Minibinder design against L-rhamnose mutarotase

The target is L-rhamnose mutarotase from Eubacteriales.

Target sequence: MIRNSFAWRLKPGMREAFGRILRENWEAISAHLAICEFHNFSVWNAEDLLFGYFETDYDLAELKESRKEPFREWNRKLSDCIDWISEPWKAMRLMYQDFGIVRSEKDLIRHRVFMTRLKPGMEEEYKRRHDALIEARGGKITPGPDSNFSIWYAGGYIFGYDEIDTTMERDRTQADIDADIAWETRMFEIMDWITNDVDWISGEVHAPVRLICQRR

Starting binder sequence: MARFEILRGFFLTPGGVRYLAVLYREDGRYYVLNRSEDDENFFTLDEFDNLDDAIEWIDDDDDVEEELDPDDEELIEMVERYLDRMEYR

Backbone model:
């Protein structure tokens, strides 16, 4: 399984036009997602950012040009509403992975999707800090609620996608809370939160993340 | 206190495919959630700053068909399931 991601920015004042075009074309596009075997497809919104995620059993470079045309038609219809943040037909840079044991029963997951603005020049530091977490795990898969977690980068933005296995969730201990606070405090040195995840340092209220469209 | 308030429920058929749609309010913002009649995992969401914009958007859509009672339990369940998928922590 290969994980893919993309990102767009809504143009000012174009939210309602975007919604109408999306609704009018979604069924046709969703049928074509199935033809191309794009699985677990979703698009998420916070403020003017749109973050897309999907999975394939092949590299997108292998997708025939004829199979791309319905998506290009969709992008042409959306062109007055959005600008690409990421490069079309190429996954964003992967900054972190903790895939765990992927829960196949998607009715038993909840999503945790988040977005941040990375401070200029901090791409390698962001990745280094997350690579250290991966190294600390020693390559072991420990069963836990994070069942499909990846973090992506494009255009100065961080996009996090996590599927949380609700059958494995447990109440957080004080040690868990303290560790999360410590981590987020350090991460705040190199980024600013866009979404309503955790921002207890500033007390600032951030925009909620919304699922815009989905096909599993 | 209610997490959200259902304002309208309706069917629409953009591009020949039938959706169940619900206009709801949450935290001072307005949303139209559109779910495929046949697949609860196949949906879209529209957002509005105020009620007048949402109503105007719906009333301008020629694909809007049958309206439902806002108290219909399916509308409540639809919004609840959607929001539960995005619950943080």
């Amino acid at each position: 399984m290969i994980r893919n991601s993309f990102a767009w920015r809504l143009k000012p004042g174009m939210r309602e036009a975007f919604g109408r075009i999306l609704r009018e074309n979604w069924e046709a596009i969703s049928a074509h997602l199935a033809i191309c075997e794009f699985h677990n497809f979703s698009v998420w919104n916070a403020e003017d950012l749109l973050f897309g995620y999907f999975e394939t059993d092949y590299d997108l470079a292998e997708l025939k040009e004829s199979r791309k045309e319905p998506f290009r038609e969709w992008n042409r219809k959306l062109s007055d509403c959005i600008d690409w943040i990421s490069e079309p037909w190429k996954a964003m840079r992967l900054m972190y992975q903790d895939f765990g044991i992927v829960r196949s029963e998607k009715d038993l997951i909840r999503h945790r999707v988040f977005m941040t603005r990375l401070k200029p020049g901090m791409e390698e530091e962001y990745k280094r800090r997350h690579d250290a977490l991966i190294e600390a795990r020693g390559g072991k898969i420990t069963p836990g609620p994070d069942s499909n977690f990846s973090i992506w980068y494009a255009g100065g933005y961080i996009f996090g996608y996590d599927e949380i296995d609700t059958t494995m969730e447990r109440d957080r201990t004080q040690a868990d809370i303290d560790a999360d606070i410590a981590w987020e405090t350090r991460m705040f040195e190199i980024m600013d939160w866009i979404t309503n995840d955790v921002d207890w340092i500033s007390g600032e209220v951030h925009a909620p993340v919304r699922l815009i469209c989905q096909r599993r | 206190m209610a997490r959200f308030e259902i304002l309208r429920g309706f069917f629409l058929t953009p591009g020949g495919v039938r959706y169940l749609a619900v206009l709801y309010r949450e935290d001072g913002r307005y949303y139209v959630l559109n779910r495929s009649e046949d697949d609860e995992n196949f949906f879209t969401l529209d957002e509005f700053d105020n009620l007048d914009d949402a109503i105007e958007w719906i009333d301008d859509d020629d694909d809007v068909e049958e309206e439902l009672d806002p108290d219909d339990e399916e509308l409540i369940e639809m919004v609840e399931r959607y929001l539960d998928r995005m619950e943080y922590r």

Every structure and binding outcome here is predicted by computation, and none has been measured.

Round 1. The binder takes two swaps, Y to F at position 31 and F to Y at position 42. Predicted affinity is essentially unchanged, so the starting sequence remains the working design. F31 lies against target R210 as the tyrosine did, which suggests that the hydroxyl is dispensable. Y42 keeps target W26 and S30 but loses E27 and R215.

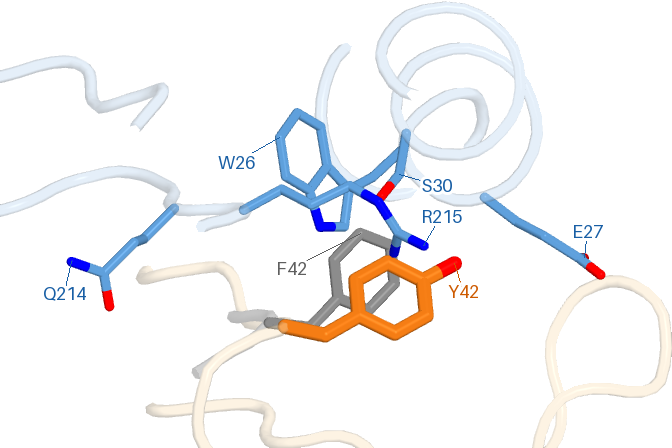
F to Y at binder position 42 beside target W26, E27, S30 and R215, with the old side chain gray, the new one orange and target residues blue. These views use one predicted model apiece and draw its polar contacts as dashes; the discussion ignores those that don't recur across predictions.

Round 2. Swapping L to M at position 12 and L to I at position 45 is expected to reduce affinity, and neither is kept. In the working design, L12 touches target R23, while L45, on the binder's fourth strand, packs against target R210 and I212 and forms a backbone hydrogen bond with I212. The variant cannot be placed reliably, so contacts do not explain the loss.

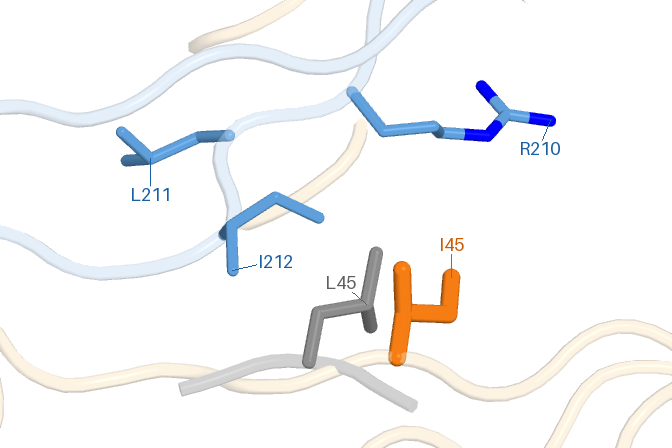
L to I at binder position 45, with target R210, L211 and I212.

Round 3. F to N at position 43 comes with D to E at position 46. A large drop in affinity is predicted, and both are discarded. Binder F43 rests on target L211 and Q214 and pairs its backbone with Q214, while D46 sits against target G19. No dependable pose emerges for the variant. A small polar amide may be a poor substitute for the ring, though the longer acid could also contribute.

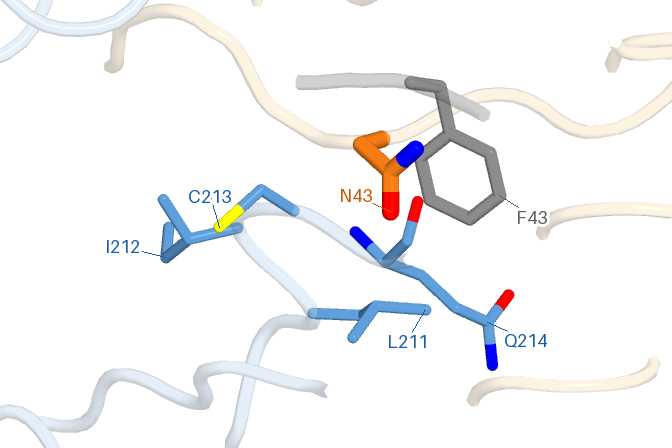
F to N at binder position 43, laid onto the earlier pose, with target L211, I212, C213 and Q214.

Round 4. A single swap, Y to E at position 31, is expected to reduce affinity sharply and is dropped. Glutamate might seem a natural partner for target R210, yet the model finds no convincing complex. Since phenylalanine was tolerated here, the likely need is a ring lying against the arginine, which an opposite charge does not replace.

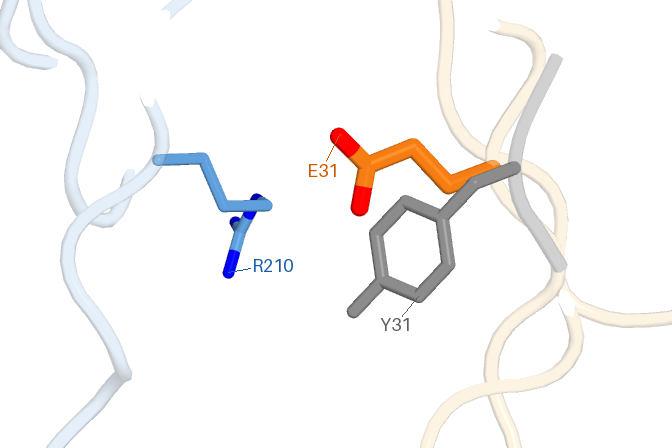
Y to E at binder position 31, laid onto the earlier pose, with target R210.

Round 5. This round combines Y to N at position 31 with L to R at position 45. Modelled affinity falls steeply, and the working design stands. Both original side chains pack against target R210. The swaps remove the ring and may bring a positive charge near that arginine, but with the variant's placement uncertain, either could be responsible.

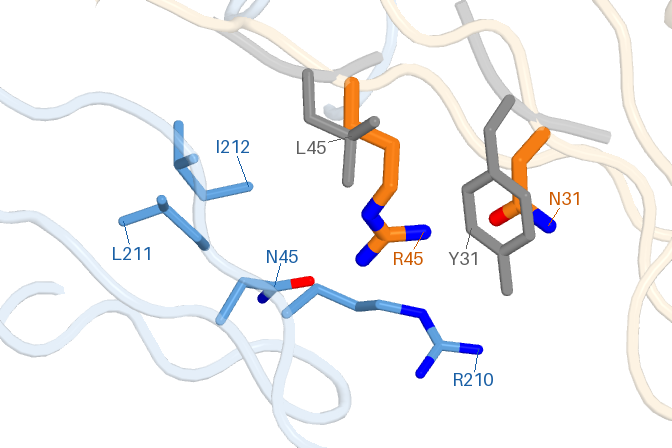
L to R at binder position 45 and Y to N at position 31, with target N45, R210, L211 and I212.

Round 6. The swaps are F to Y at position 43 and L to I at position 45. Together they are expected to reduce affinity greatly, so neither carries forward. Both positions pair their backbones with the target strand, at Q214 and I212 respectively. An added hydroxyl or a branch close to the backbone might disturb that fit, but there is no trustworthy pose to show it.

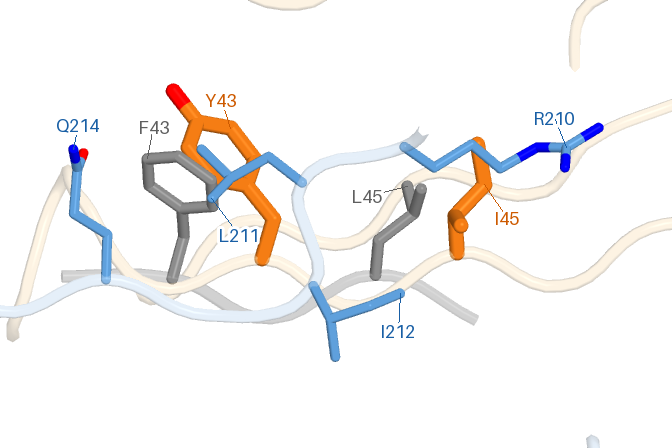
F to Y at binder position 43 and L to I at position 45, with target R210, L211, I212 and Q214.

Round 7. On its own, F to Q at position 43 gives a large predicted loss of affinity and is set aside. The variant again lacks a reliable pose. This time the loss belongs to position 43 alone, suggesting that the surface around target L211 favors a nonpolar partner.

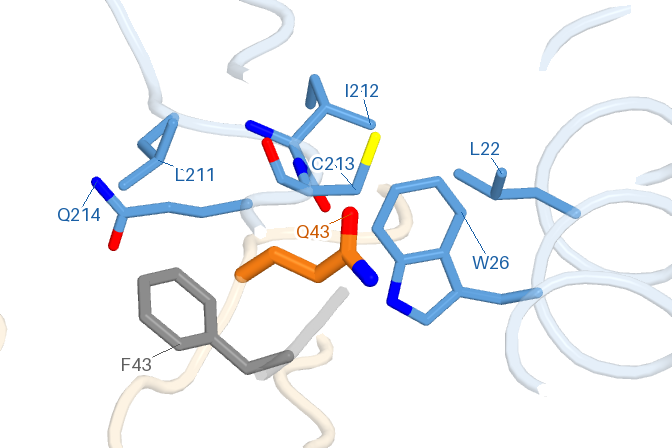
F to Q at binder position 43, laid onto the earlier pose, with target L22, W26 and L211 through Q214.

Round 8. F to L at position 43 is paired with R to D at position 85. The pair is expected to enhance affinity greatly and enters the working design. The pose shifts, and L43 packs against L22, R23 and W26 on a target helix, away from the L211 and Q214 that phenylalanine touched. In the binder's second helix, D85 keeps the backbone bond to target H111 and adds further hydrogen bonding to it, while the old arginine's proximity to the like-charged target R216 is gone. R216 now forms a salt bridge with binder D39 and a backbone bond with binder E40. This round cannot divide the credit between the swaps.

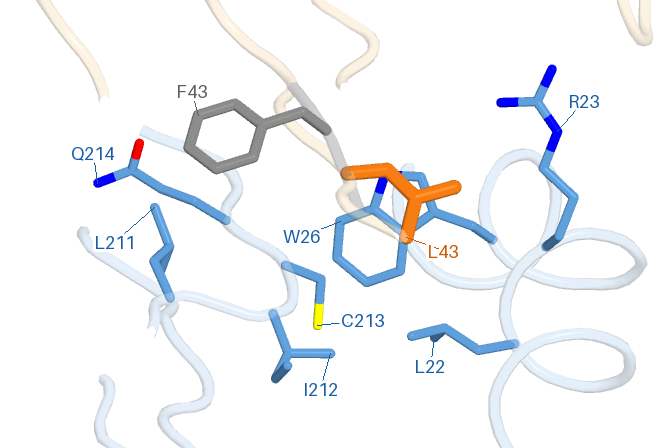
F to L at binder position 43, with target L22, R23, W26 and L211 through Q214.

Round 9. With M to Q at position 86, no real change in affinity is expected, and methionine stays. Glutamine covers the same target residues, W44, R210 and L211, and adds a hydrogen bond to the L211 backbone, while binder F42 loses touch with L211. The site appears to accept a polar tip on a side chain of similar length.

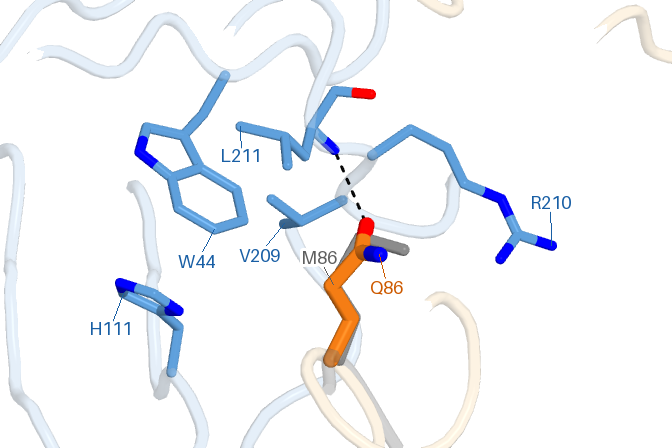
M to Q at binder position 86, with target W44, H111, V209, R210 and L211.

Round 10. L to P at position 12 and R to V at position 89 are expected to reduce affinity substantially, and both are rejected. Binder R89 packs against target R110 despite their like charges and forms a salt bridge with target E169, whereas valine makes no lasting contact. Position 12 only grazes target R23 either way, but proline may distort the binder's first strand. The pose moves, and the contacts of binder Y31 with target R210 and binder D39 with target R216 disappear.

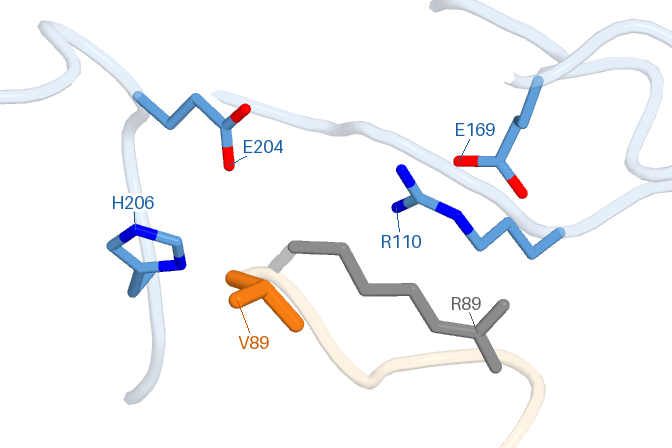
R to V at binder position 89, with target R110, E169, E204 and H206.

Round 11. Next come T to L at position 44 and R to W at position 89. Predicted affinity is much lower, leaving the working design as it is. L44 keeps the backbone pairing with target I212 and packs against R210 and I212, but gives up threonine's hydrogen bonds to the L211 and I212 backbone. W89 settles on target R112 and N196, losing the salt bridge to E169. In the shifted pose, binder D39 also parts from target R216. The new packing apparently fails to repay these polar losses.

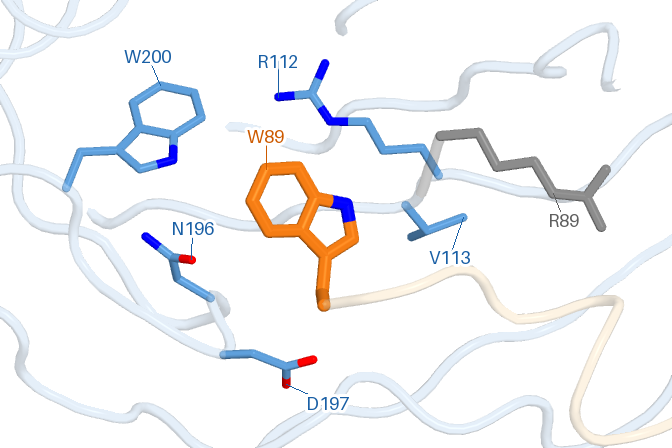
R to W at binder position 89, with the old binder laid onto the new pose, near target R112, N196, D197 and W200.

Round 12. L to F at position 43 restores the starting residue while retaining D85. This is expected to reduce affinity sharply, so leucine stays. Phenylalanine returns to target L211 and Q214, and the links from binder D39 and E40 to target R216 vanish. D85 therefore does not appear sufficient for the gain in round 8, and leucine probably lets the strand sit more favorably.

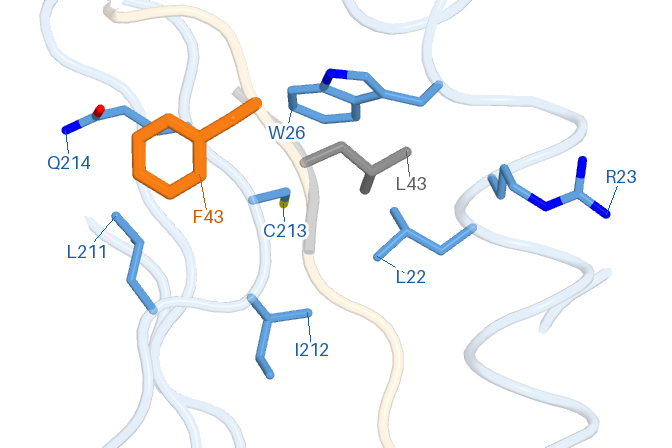
L to F at binder position 43, with target L22, R23, W26 and L211 through Q214.

Round 13. L to F at position 43 is now joined by M to F at position 86. The model predicts weaker binding, and neither swap is adopted. The pose shifts, F43 again lies on target L211 and Q214, and binder D39 and E40 again lose target R216. F86 keeps methionine's partners and adds target V209. The loss is milder than in round 12, hinting that the ring at 86 offsets part of it.

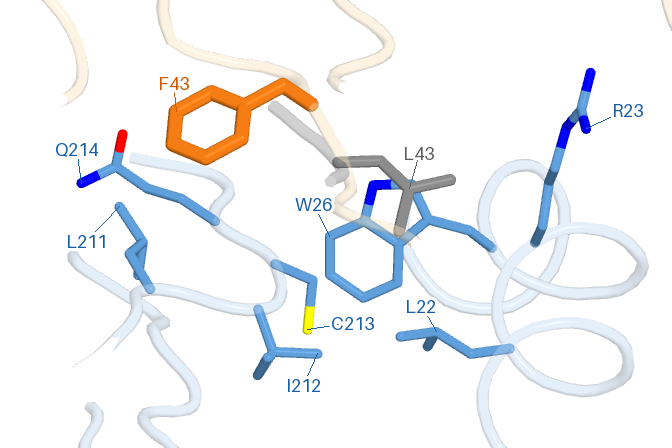
L to F at binder position 43, with target L22, R23, W26 and L211 through Q214.

Round 14. Swapping T to V at position 44 and E to N at position 47 is expected to reduce affinity by a wide margin, and the pair is dropped. Valine lacks the hydroxyl with which binder T44 can bond to the target backbone at L211 and I212. Asparagine cannot form the salt bridge that binder E47 makes with target R15. Either loss could matter, but the variant has no credible pose to inspect.

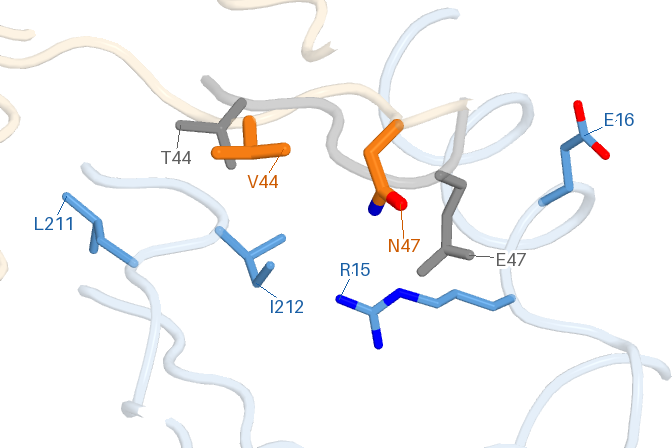
T to V at binder position 44 and E to N at position 47, laid onto the earlier pose, with target R15, E16, L211 and I212.

Round 15. P to L at position 14 is expected to enhance affinity, and it joins the working design. Proline, in the binder's first strand, only brushes target E27, whereas leucine packs against target R23. Its longer reach probably lets it cover the nonpolar stem of that arginine.

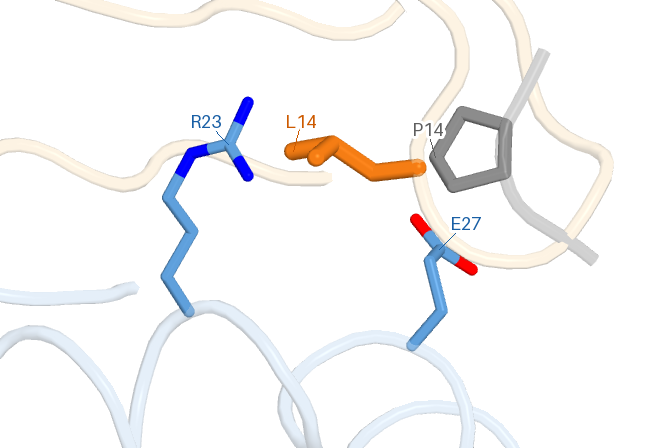
P to L at binder position 14, with target R23 and E27.

Round 16. The binder receives L to W at position 45 and Y to R at position 88. Expected affinity holds about level, and neither is retained. Leucine at this stage lies against target F18, G19, L22 and I212. Tryptophan leaves L22 but also reaches target L10, R15, N45 and L50. R88 trades tyrosine's contact with target W200 for a salt bridge with D197 and a hydrogen bond to the V113 backbone. The swaps may each be neutral or may cancel.

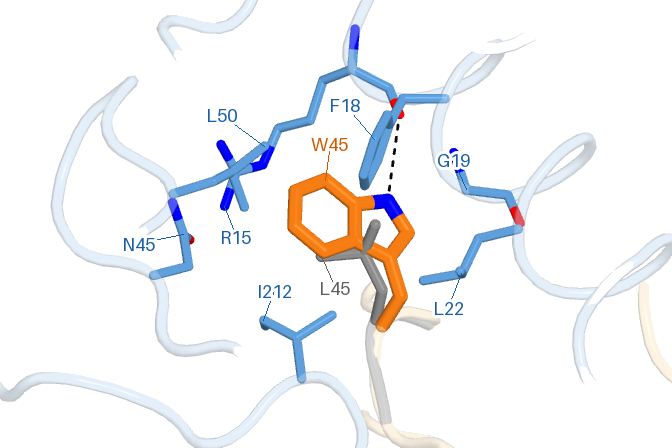
L to W at binder position 45, with target R15, F18, G19, L22, N45, L50 and I212.

Round 17. T to F at position 44 is combined with D to I at position 46. The result is expected to enhance affinity and becomes the working design. F44 leaves target I212 to pack against R23, W26 and C213. I46 covers target G19 and L22, where aspartate barely reached R23. Binder F42 gains target W26 and S30, and binder N41 forms a backbone bond with target R216. Nonpolar cover of the target helix plausibly explains the gain, though neither swap is tested alone.

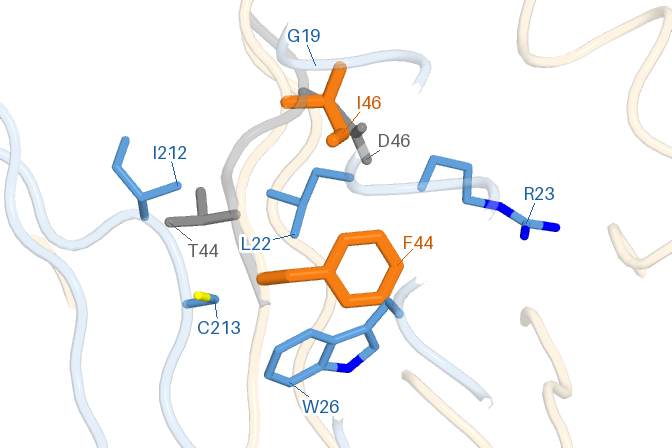
T to F at binder position 44 and D to I at position 46, with the old binder laid onto the new pose, near target G19, L22, R23, W26, I212 and C213.

The best design overall is that of round 17, which carries L14, L43, F44, I46 and D85. Its interface is modelled with confidence, and its predicted affinity is far above that of the start.

Final binder sequence: MARFEILRGFFLTLGGVRYLAVLYREDGRYYVLNRSEDDENFLFLIEFDNLDDAIEWIDDDDDVEEELDPDDEELIEMVERYLDDMEYR

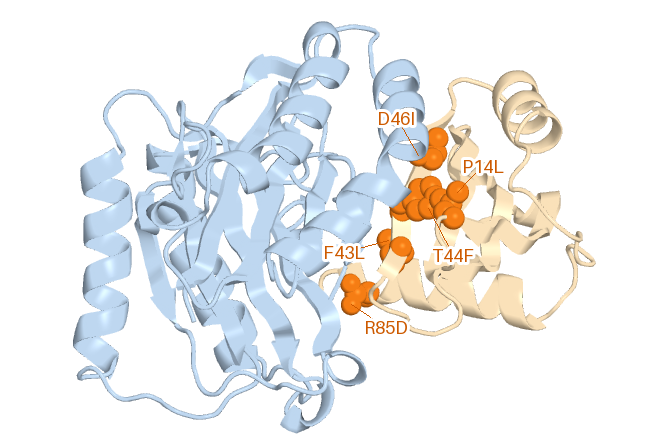
The final complex, with the target pale blue, the binder pale orange and the side chains that differ from the start as orange spheres.

The predictions favor a binder whose fourth strand pairs with the target strand while presenting nonpolar side chains to the neighboring target helix. In the final model, binder L43 is back beside target L211 and Q214, and the backbones of L43 and L45 bond to target Q214 and I212. Binder F42, F44 and I46 cover the helix from G19 to S30, with L14 and W57 against target R23. Leucine is the favored residue at 43, and an aromatic ring at 31 suits target R210.

Around this core, the models place binder acids by target arginines, with E47 at R15, D39 at R216, and D61 and D63 at R23. Binder D85 bonds to target H111, and R89 pairs with target E169. Position 86, against target W44 and L211, accepts methionine or glutamine.

The predictions disfavor polar residues or a return to phenylalanine at 43, and loss of the ring at 31. Isoleucine or arginine at 45, proline at 12, and removal of E47 or R89 also warrant caution, although each appears only alongside another swap.